User: The target is a DUF3269 family protein: MNTFHLYNAAEEKVMIVRETDGGYNMRGFPQSHFSHIDNFFTYAEFNEYKAIHNLMYAEELGSQISIFDM
My starting nanobody, numbered sequentially, is: EVQLVESGGRLVRTGGSLRLSCAASGFTFRLYVMGWFRQAPGKEREVVAAISLNGGKTWHADFVKGRFTISRDNAKNTVYLQMNSLKPEDTAVYYCAAGLHFDLAKLEGGYKYWGQGTQVTVSS

Folding the sequences together gives this model.
């Protein structure tokens, strides 16, 4: 079972995600802007939702700064 | 090109009913919170109702509670406003809007895309 978290641009944990058949069950944390999310997303929808909201995997934390922002 | 197109606004008598529709295109509709707003002449635009991605959460302003119901059909990329027991005070241009977060759905600034509006007129 693949369970992981997503983080917002402020590097706060905002979502717990559980892979299931054909996609992901995603649940937003109560103190986040995602608190009303408790939905199944297909793989394509997950990728689009993550992009729309600039959500990051844990391994992406600290790697968002480009050389142009330094 | 993102479009939100409202329809169904017309003249109705006090006590009547009306259903507004808002057809969405150019974005993945089911990933967005949807809301209805209204603006009467000389007044600020105000939130009427909002609905979450899968319709699991809805919110309605107190001045329409029990009379208006927001709903959505994600297969048809459409959000609806069922308006019952209409009053002259409900006369306004009604706008649909799409936003990112349900906790911001009561705020005009919580919405990214806007329709052009449909006129509802309620006569005595």
């Amino acid at each position: 079972m693949n369970t992981f978290h997503l983080y917002n641009a402020a590097e706060e944990k905002v979502m717990i995600v559980r892979e299931t058949d054909g996609g992901y069950n995603m649940r937003g944390f109560p103190q986040s802007h995602f608190s009303h999310i408790d939905n199944f997303f297909t793989y394509a929808e997950f990728n689009e939702y993550k992009a729309i909201h600039n959500l990051m995997y844990a391994e992406e934390l600290g790697s968002q700064i480009s050389i142009f922002d330094m | 090109e993102v479009q939100l197109v409202e329809s169904g606004g017309r003249l109705v008598r006090t006590g009547g009913s009306l259903r507004l529709s808002c057809a969405a295109s150019g974005f993945t509709f089911r990933l967005y919170v949807m809301g209805w707003f209204r603006q009467a002449p000389g007044k600020e635009r105000e939130v009427v109702a909002a609905i979450s991605l899968n319709g699991g959460k809805t919110w309605h302003a107190d001045f329409v509670k029990g009379r208006f119901t927001i709903s959505r059909d994600n297969a048809k990329n459409t959000v609806y406003l069922q308006m019952n027991s209409l009053k002259p005070e409900d006369t306004a241009v009604y706008y649909c809007a799409a936003g990112l977060h349900f906790d911001l759905a009561k705020l005009e600034g919580g919405y990214k895309y806007w329709g052009q509006g449909t006129q509802v007129t309620v006569s005595s």

Advisor: All structures and binding changes here are computed predictions, not measurements.

User: What does T28->A/L100->N do to the strength of the complex?

Advisor: It is predicted to weaken it greatly. In the parent, T28 hydrogen-bonds to target E48 and L100 rests against target H53. Alanine has no hydroxyl and asparagine offers less hydrophobic surface, so either mutation could hurt, but the mutant cannot be placed reliably on the target.

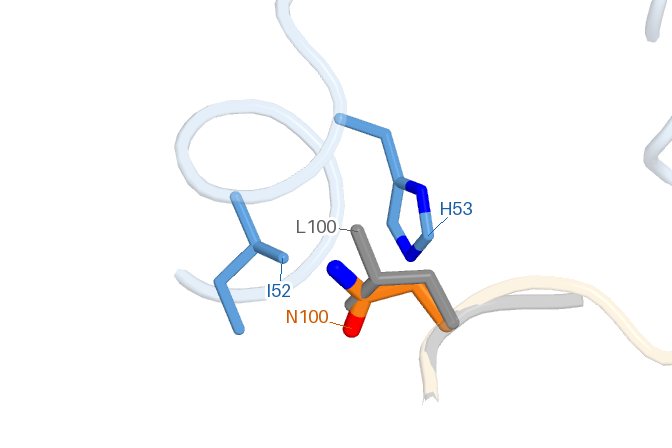
L100->N near target I52 and H53, with the old side chain gray, the new one orange and target residues blue. Each close-up shows one of several predicted models, with close polar atoms joined by dashes; the text follows the consensus of the predictions, so the two can differ.

User: Is binding preserved, improved, or reduced following T28->N?

Advisor: Reduced, according to the model. Asparagine keeps the hydrogen bond from CDR1 to target E48 but loses threonine's packing against that residue. The branched shape of threonine may fit this helix better.

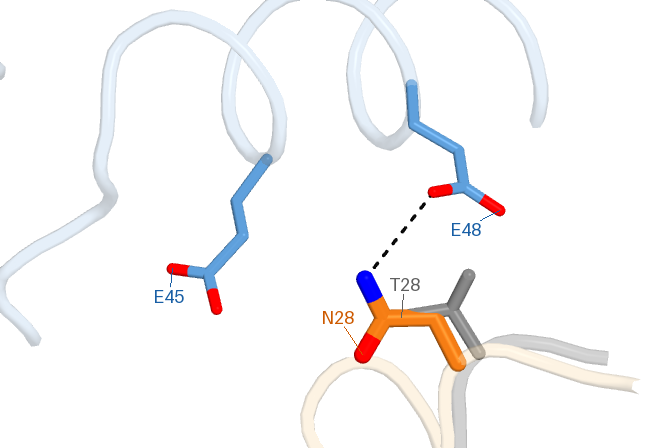
T28->N beside target E45 and E48.

User: Would ordering F102->L give me a better binder than I have now?

Advisor: No, the prediction is a roughly equivalent binder, so the parent keeps F102. Both side chains lie against target H36, suggesting that this CDR3 contact does not require an aromatic ring. Binder N54 also gains packing against target N39, with no evident benefit.

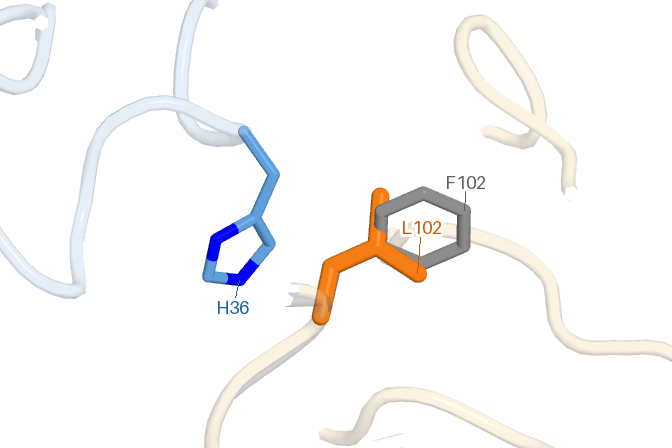
F102->L beside target H36.

User: How does R30->K/K57->S change binding?

Advisor: It boosts predicted binding, and this mutant becomes the parent. In CDR1, lysine preserves arginine's packing and salt bridge with target E45. In CDR2, serine only grazes target H36, where K57 packed. These contacts do not explain the gain, and neither mutation can be credited alone.

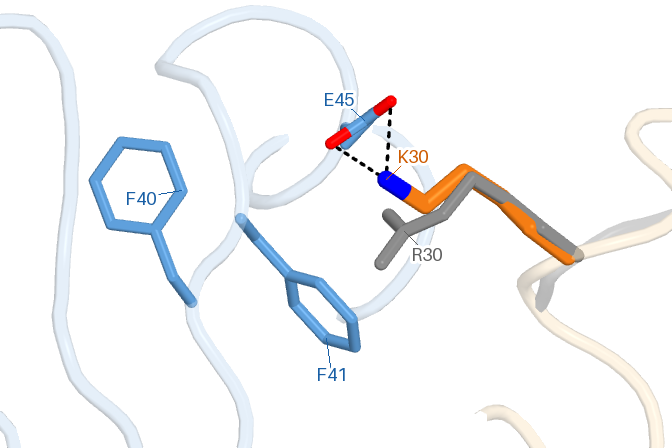
R30->K with target F40, F41 and E45.

User: After G56->R/G109->S, does the binder attach better than before?

Advisor: Yes, it is expected to attach better, and both mutations carry forward. G56 has no stable contact, whereas arginine reaches from CDR2 to form a salt bridge with target D38. Binder N54 also gains a hydrogen bond to that residue's backbone. CDR3 position 109 has no lasting contact either way. The new charge pair is a plausible cause, though it is not tested separately.

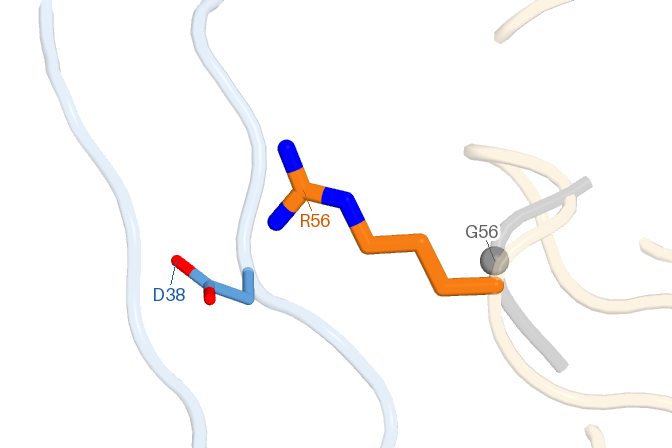
G56->R beside target D38.

User: What does D103->G do to the strength of the complex?

Advisor: It weakens the modelled complex severely. D103 in CDR3 hydrogen-bonds to target H33 and packs against it, while glycine merely brushes target H36. Losing that grip probably accounts for the drop, and glycine may also loosen the loop.

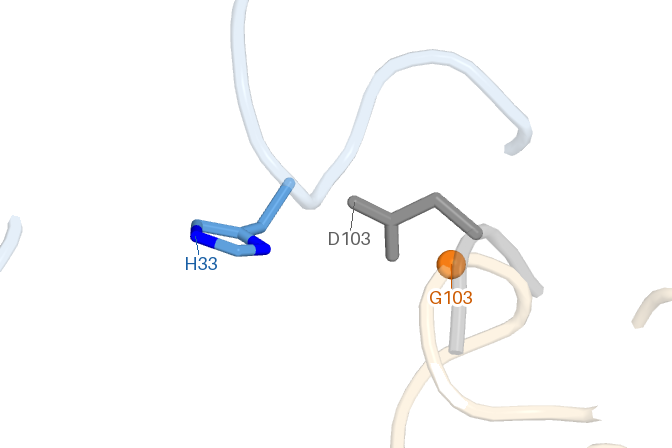
D103->G beside target H33.

User: Does L100->H preserve, improve, or reduce binding?

Advisor: It reduces predicted binding. Histidine still sits against target H53, so no lost contact explains the result. This CDR3 position may prefer a nonpolar side chain to a polar ring.

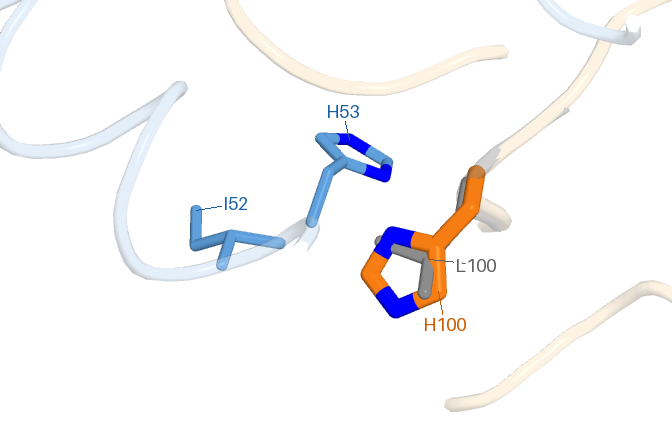
L100->H near target I52 and H53.

User: Would K30->H/L53->M give me a better binder?

Advisor: No, a much worse one is predicted. K30 forms a salt bridge with target E45, hydrogen-bonds to the backbone of target F40 and leans on target F41. Histidine manages only packing and a hydrogen bond with E45. In CDR2, methionine extends leucine's contact with target I37 to F41 and Y49, and binder T28 gains packing against target E48. The added packing may fail to repay the lost charge pair, or methionine may itself fit poorly.

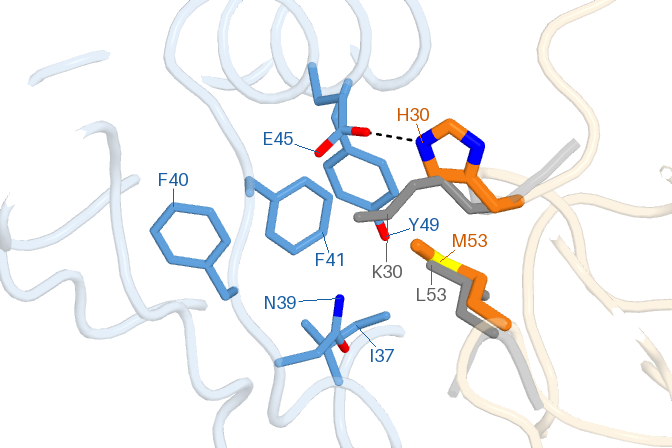
K30->H/L53->M among target I37, F40, F41, E45 and Y49.

User: Briefly, how does T28->D change binding?

Advisor: It sharply erodes computed binding. The parent's threonine hydrogen-bonds to target E48, while the mutant has no dependable bound arrangement. Aspartate would put a negative charge next to that glutamate, so repulsion is a likely reason.

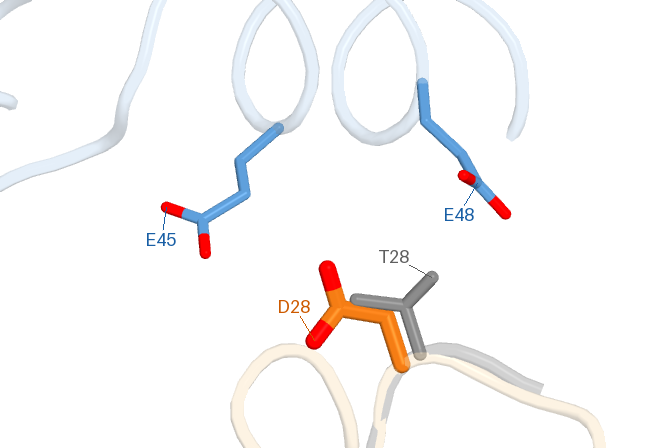
T28->D beside target E45 and E48.

User: Does the binder attach better after Y32->L/N54->D?

Advisor: No, it attaches far less well in the model. Leucine in CDR1 loses tyrosine's contact with target I52. N54 packs against target N39 and hydrogen-bonds to the backbone of target D38; aspartate bonds to N39 instead. The salt bridge between binder R56 and target D38 also disappears. An acid so near D38 may unsettle CDR2, but either mutation could contribute.

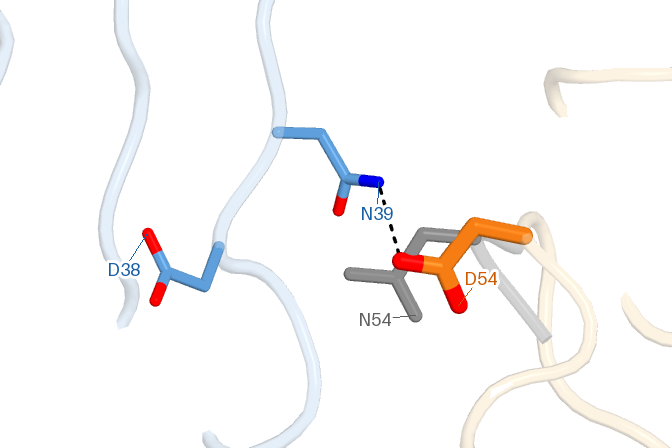
N54->D beside target D38 and N39.

User: What does L53->V/F102->Y do to the strength of the complex?

Advisor: It is expected to weaken it. Valine still meets target I37 and tyrosine still meets target H36, so the contacts leave the loss unexplained. Valine's shorter reach and tyrosine's added hydroxyl are both candidates.

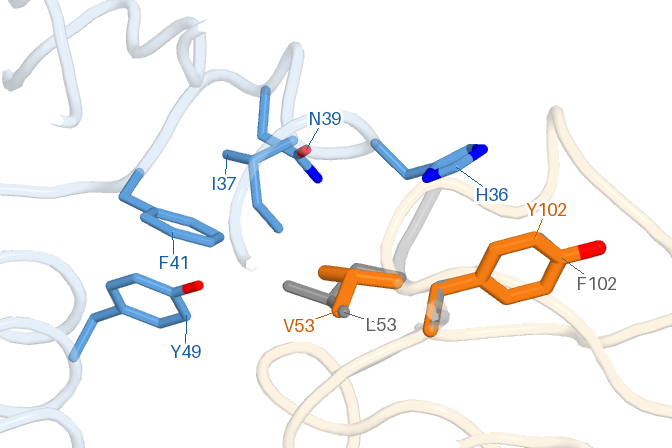
L53->V/F102->Y with target H36, I37, N39, F41 and Y49.

User: Is binding preserved, improved, or reduced following L31->Y/R56->Y?

Advisor: Greatly reduced, by prediction. The parent's L31 nestles among target F41, E48 and Y49, and its R56 pairs with target D38. Tyrosine may be too bulky for the first site and cannot supply the positive charge at the second. The mutant's placement is too uncertain to show what actually changes.

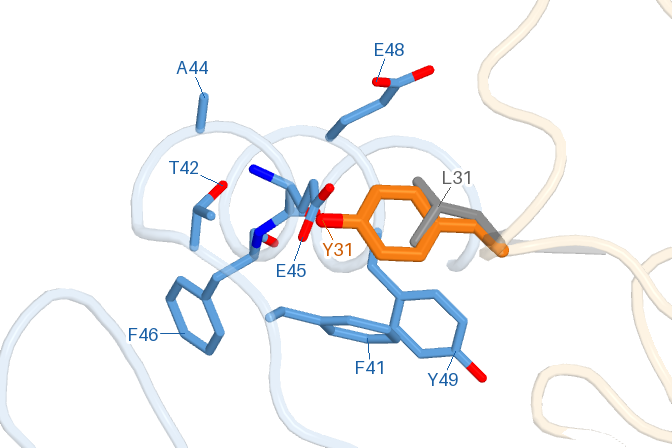
L31->Y laid onto the parent's pose, near target F41, E45, E48 and Y49.

User: Would ordering K30->Y/S52->N give me a better binder?

Advisor: No, it is predicted to be far worse. Tyrosine still touches target E45 but gives up lysine's salt bridge and its contacts with target F40 and F41. In CDR2, S52 hardly reaches target H36, whereas asparagine packs against it and hydrogen-bonds to its backbone. Binder R56, however, loses its salt bridge with target D38. The missing charge pairs probably outweigh the new bond.

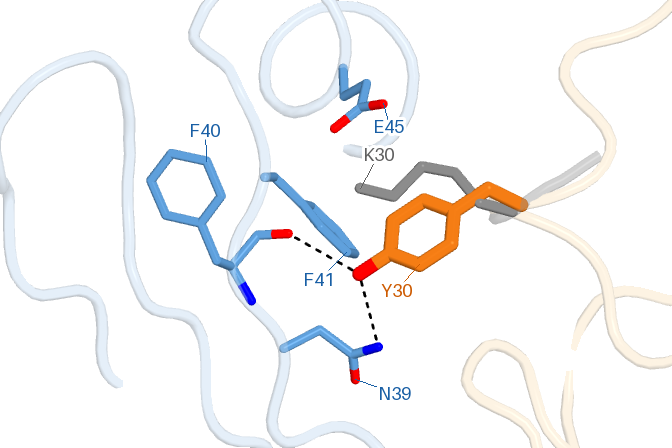
K30->Y with target N39, F40, F41 and E45.

User: How does G110->N change binding?

Advisor: It boosts modelled binding, making this mutant the parent. Neither glycine nor asparagine at this CDR3 position holds a contact with the target, but binder L31 gains packing against target I52. The effect is presumably indirect, perhaps through the shape or flexibility of the loop.

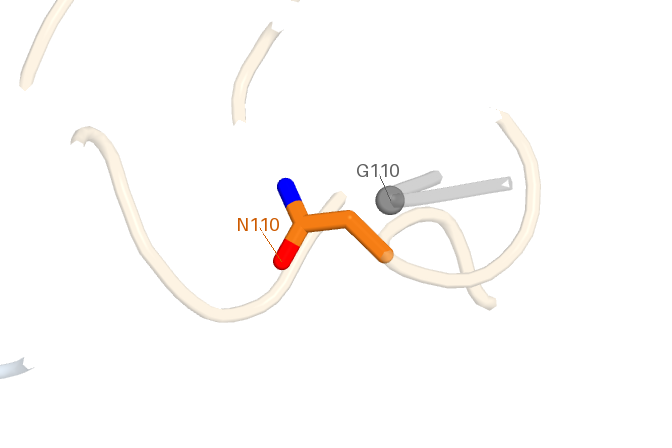
G110->N, with no target residue close enough to draw.

User: After H101->D/L104->Y, does the binder attach better than before?

Advisor: No, it is expected to attach less well. H101 in CDR3 lies against target H33 and F34 and hydrogen-bonds to the H33 backbone. Aspartate hydrogen-bonds to H33 without that packing, while tyrosine at 104 touches H33 as leucine does. Binder K30 gains a hydrogen bond to the backbone of target F40, but binder L31, L53 and L100 lose contact with target I52, F41 and H53, respectively. This suggests a looser fit overall, which cannot be assigned to one mutation.

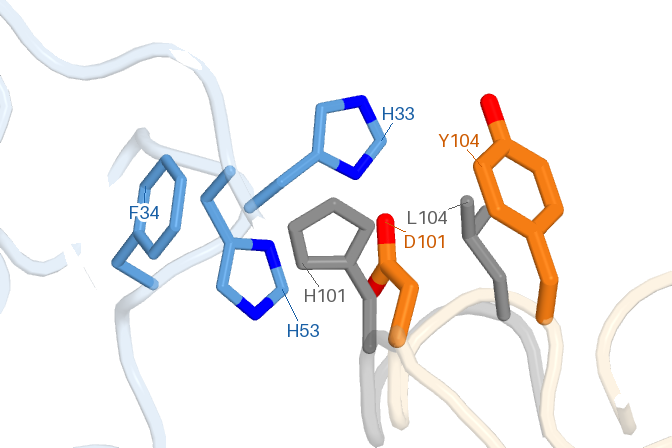
H101->D/L104->Y with target H33, F34 and H53.

User: What does F102->H/D103->H do to the strength of the complex?

Advisor: It weakens the predicted complex drastically. In the parent, F102 meets target H36 and D103 holds target H33. The mutant sits differently: H102 touches target Y57 and hydrogen-bonds to target E59, while H103 lies against target F4 and Y57. Together with the glycine mutant, this suggests that D103 helps anchor CDR3, though H102 may share responsibility here.

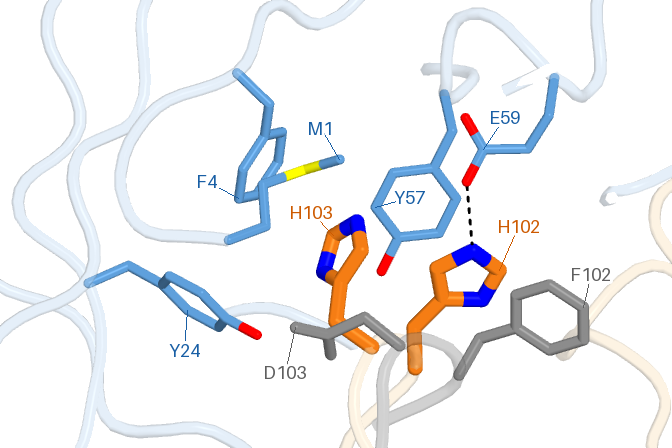
F102->H/D103->H near target F4, Y57 and E59, with the parent laid onto the new pose.

User: Which design comes out best overall?

Advisor: The one carrying R30->K/G56->R/K57->S/G109->S/G110->N. It is predicted to bind far better than the starting nanobody, with a confidently modelled interface.

Its sequence is: EVQLVESGGRLVRTGGSLRLSCAASGFTFKLYVMGWFRQAPGKEREVVAAISLNGRSTWHADFVKGRFTISRDNAKNTVYLQMNSLKPEDTAVYYCAAGLHFDLAKLESNYKYWGQGTQVTVSS

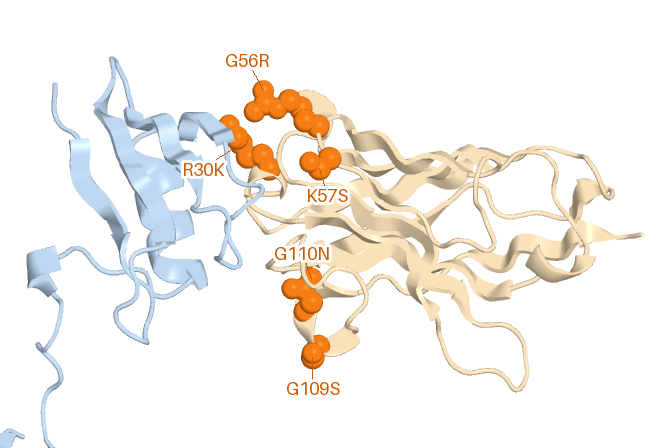
The whole final complex, with the target pale blue, the binder pale orange and side chains that differ from the start as orange spheres.

User: What does this target want from a binder?

Advisor: The predictions favor positive side chains facing two of its acids: lysine at binder position 30 for target E45, and arginine at 56 for target D38. Nearby, they favor neutral hydrogen-bonding groups, with binder T28 on target E48 and binder N54 on the D38 backbone.

Hydrophobic packing covers the neighboring surface. Binder L31, Y32 and L53 share target I37, F41, Y49 and I52, and binder L100 meets target H53. On the target's histidine-rich loop, binder H101, D103 and L104 gather around H33, while phenylalanine or leucine at 102 suits H36. Asparagine at 110 appears to help without a direct contact.

Single mutations argue against aspartate or asparagine at 28, histidine at 100 and glycine at 103. Paired mutations argue, less conclusively, against acids at 54 or 101, a bulky ring at 31, and giving up the positive charge at 30 or 56.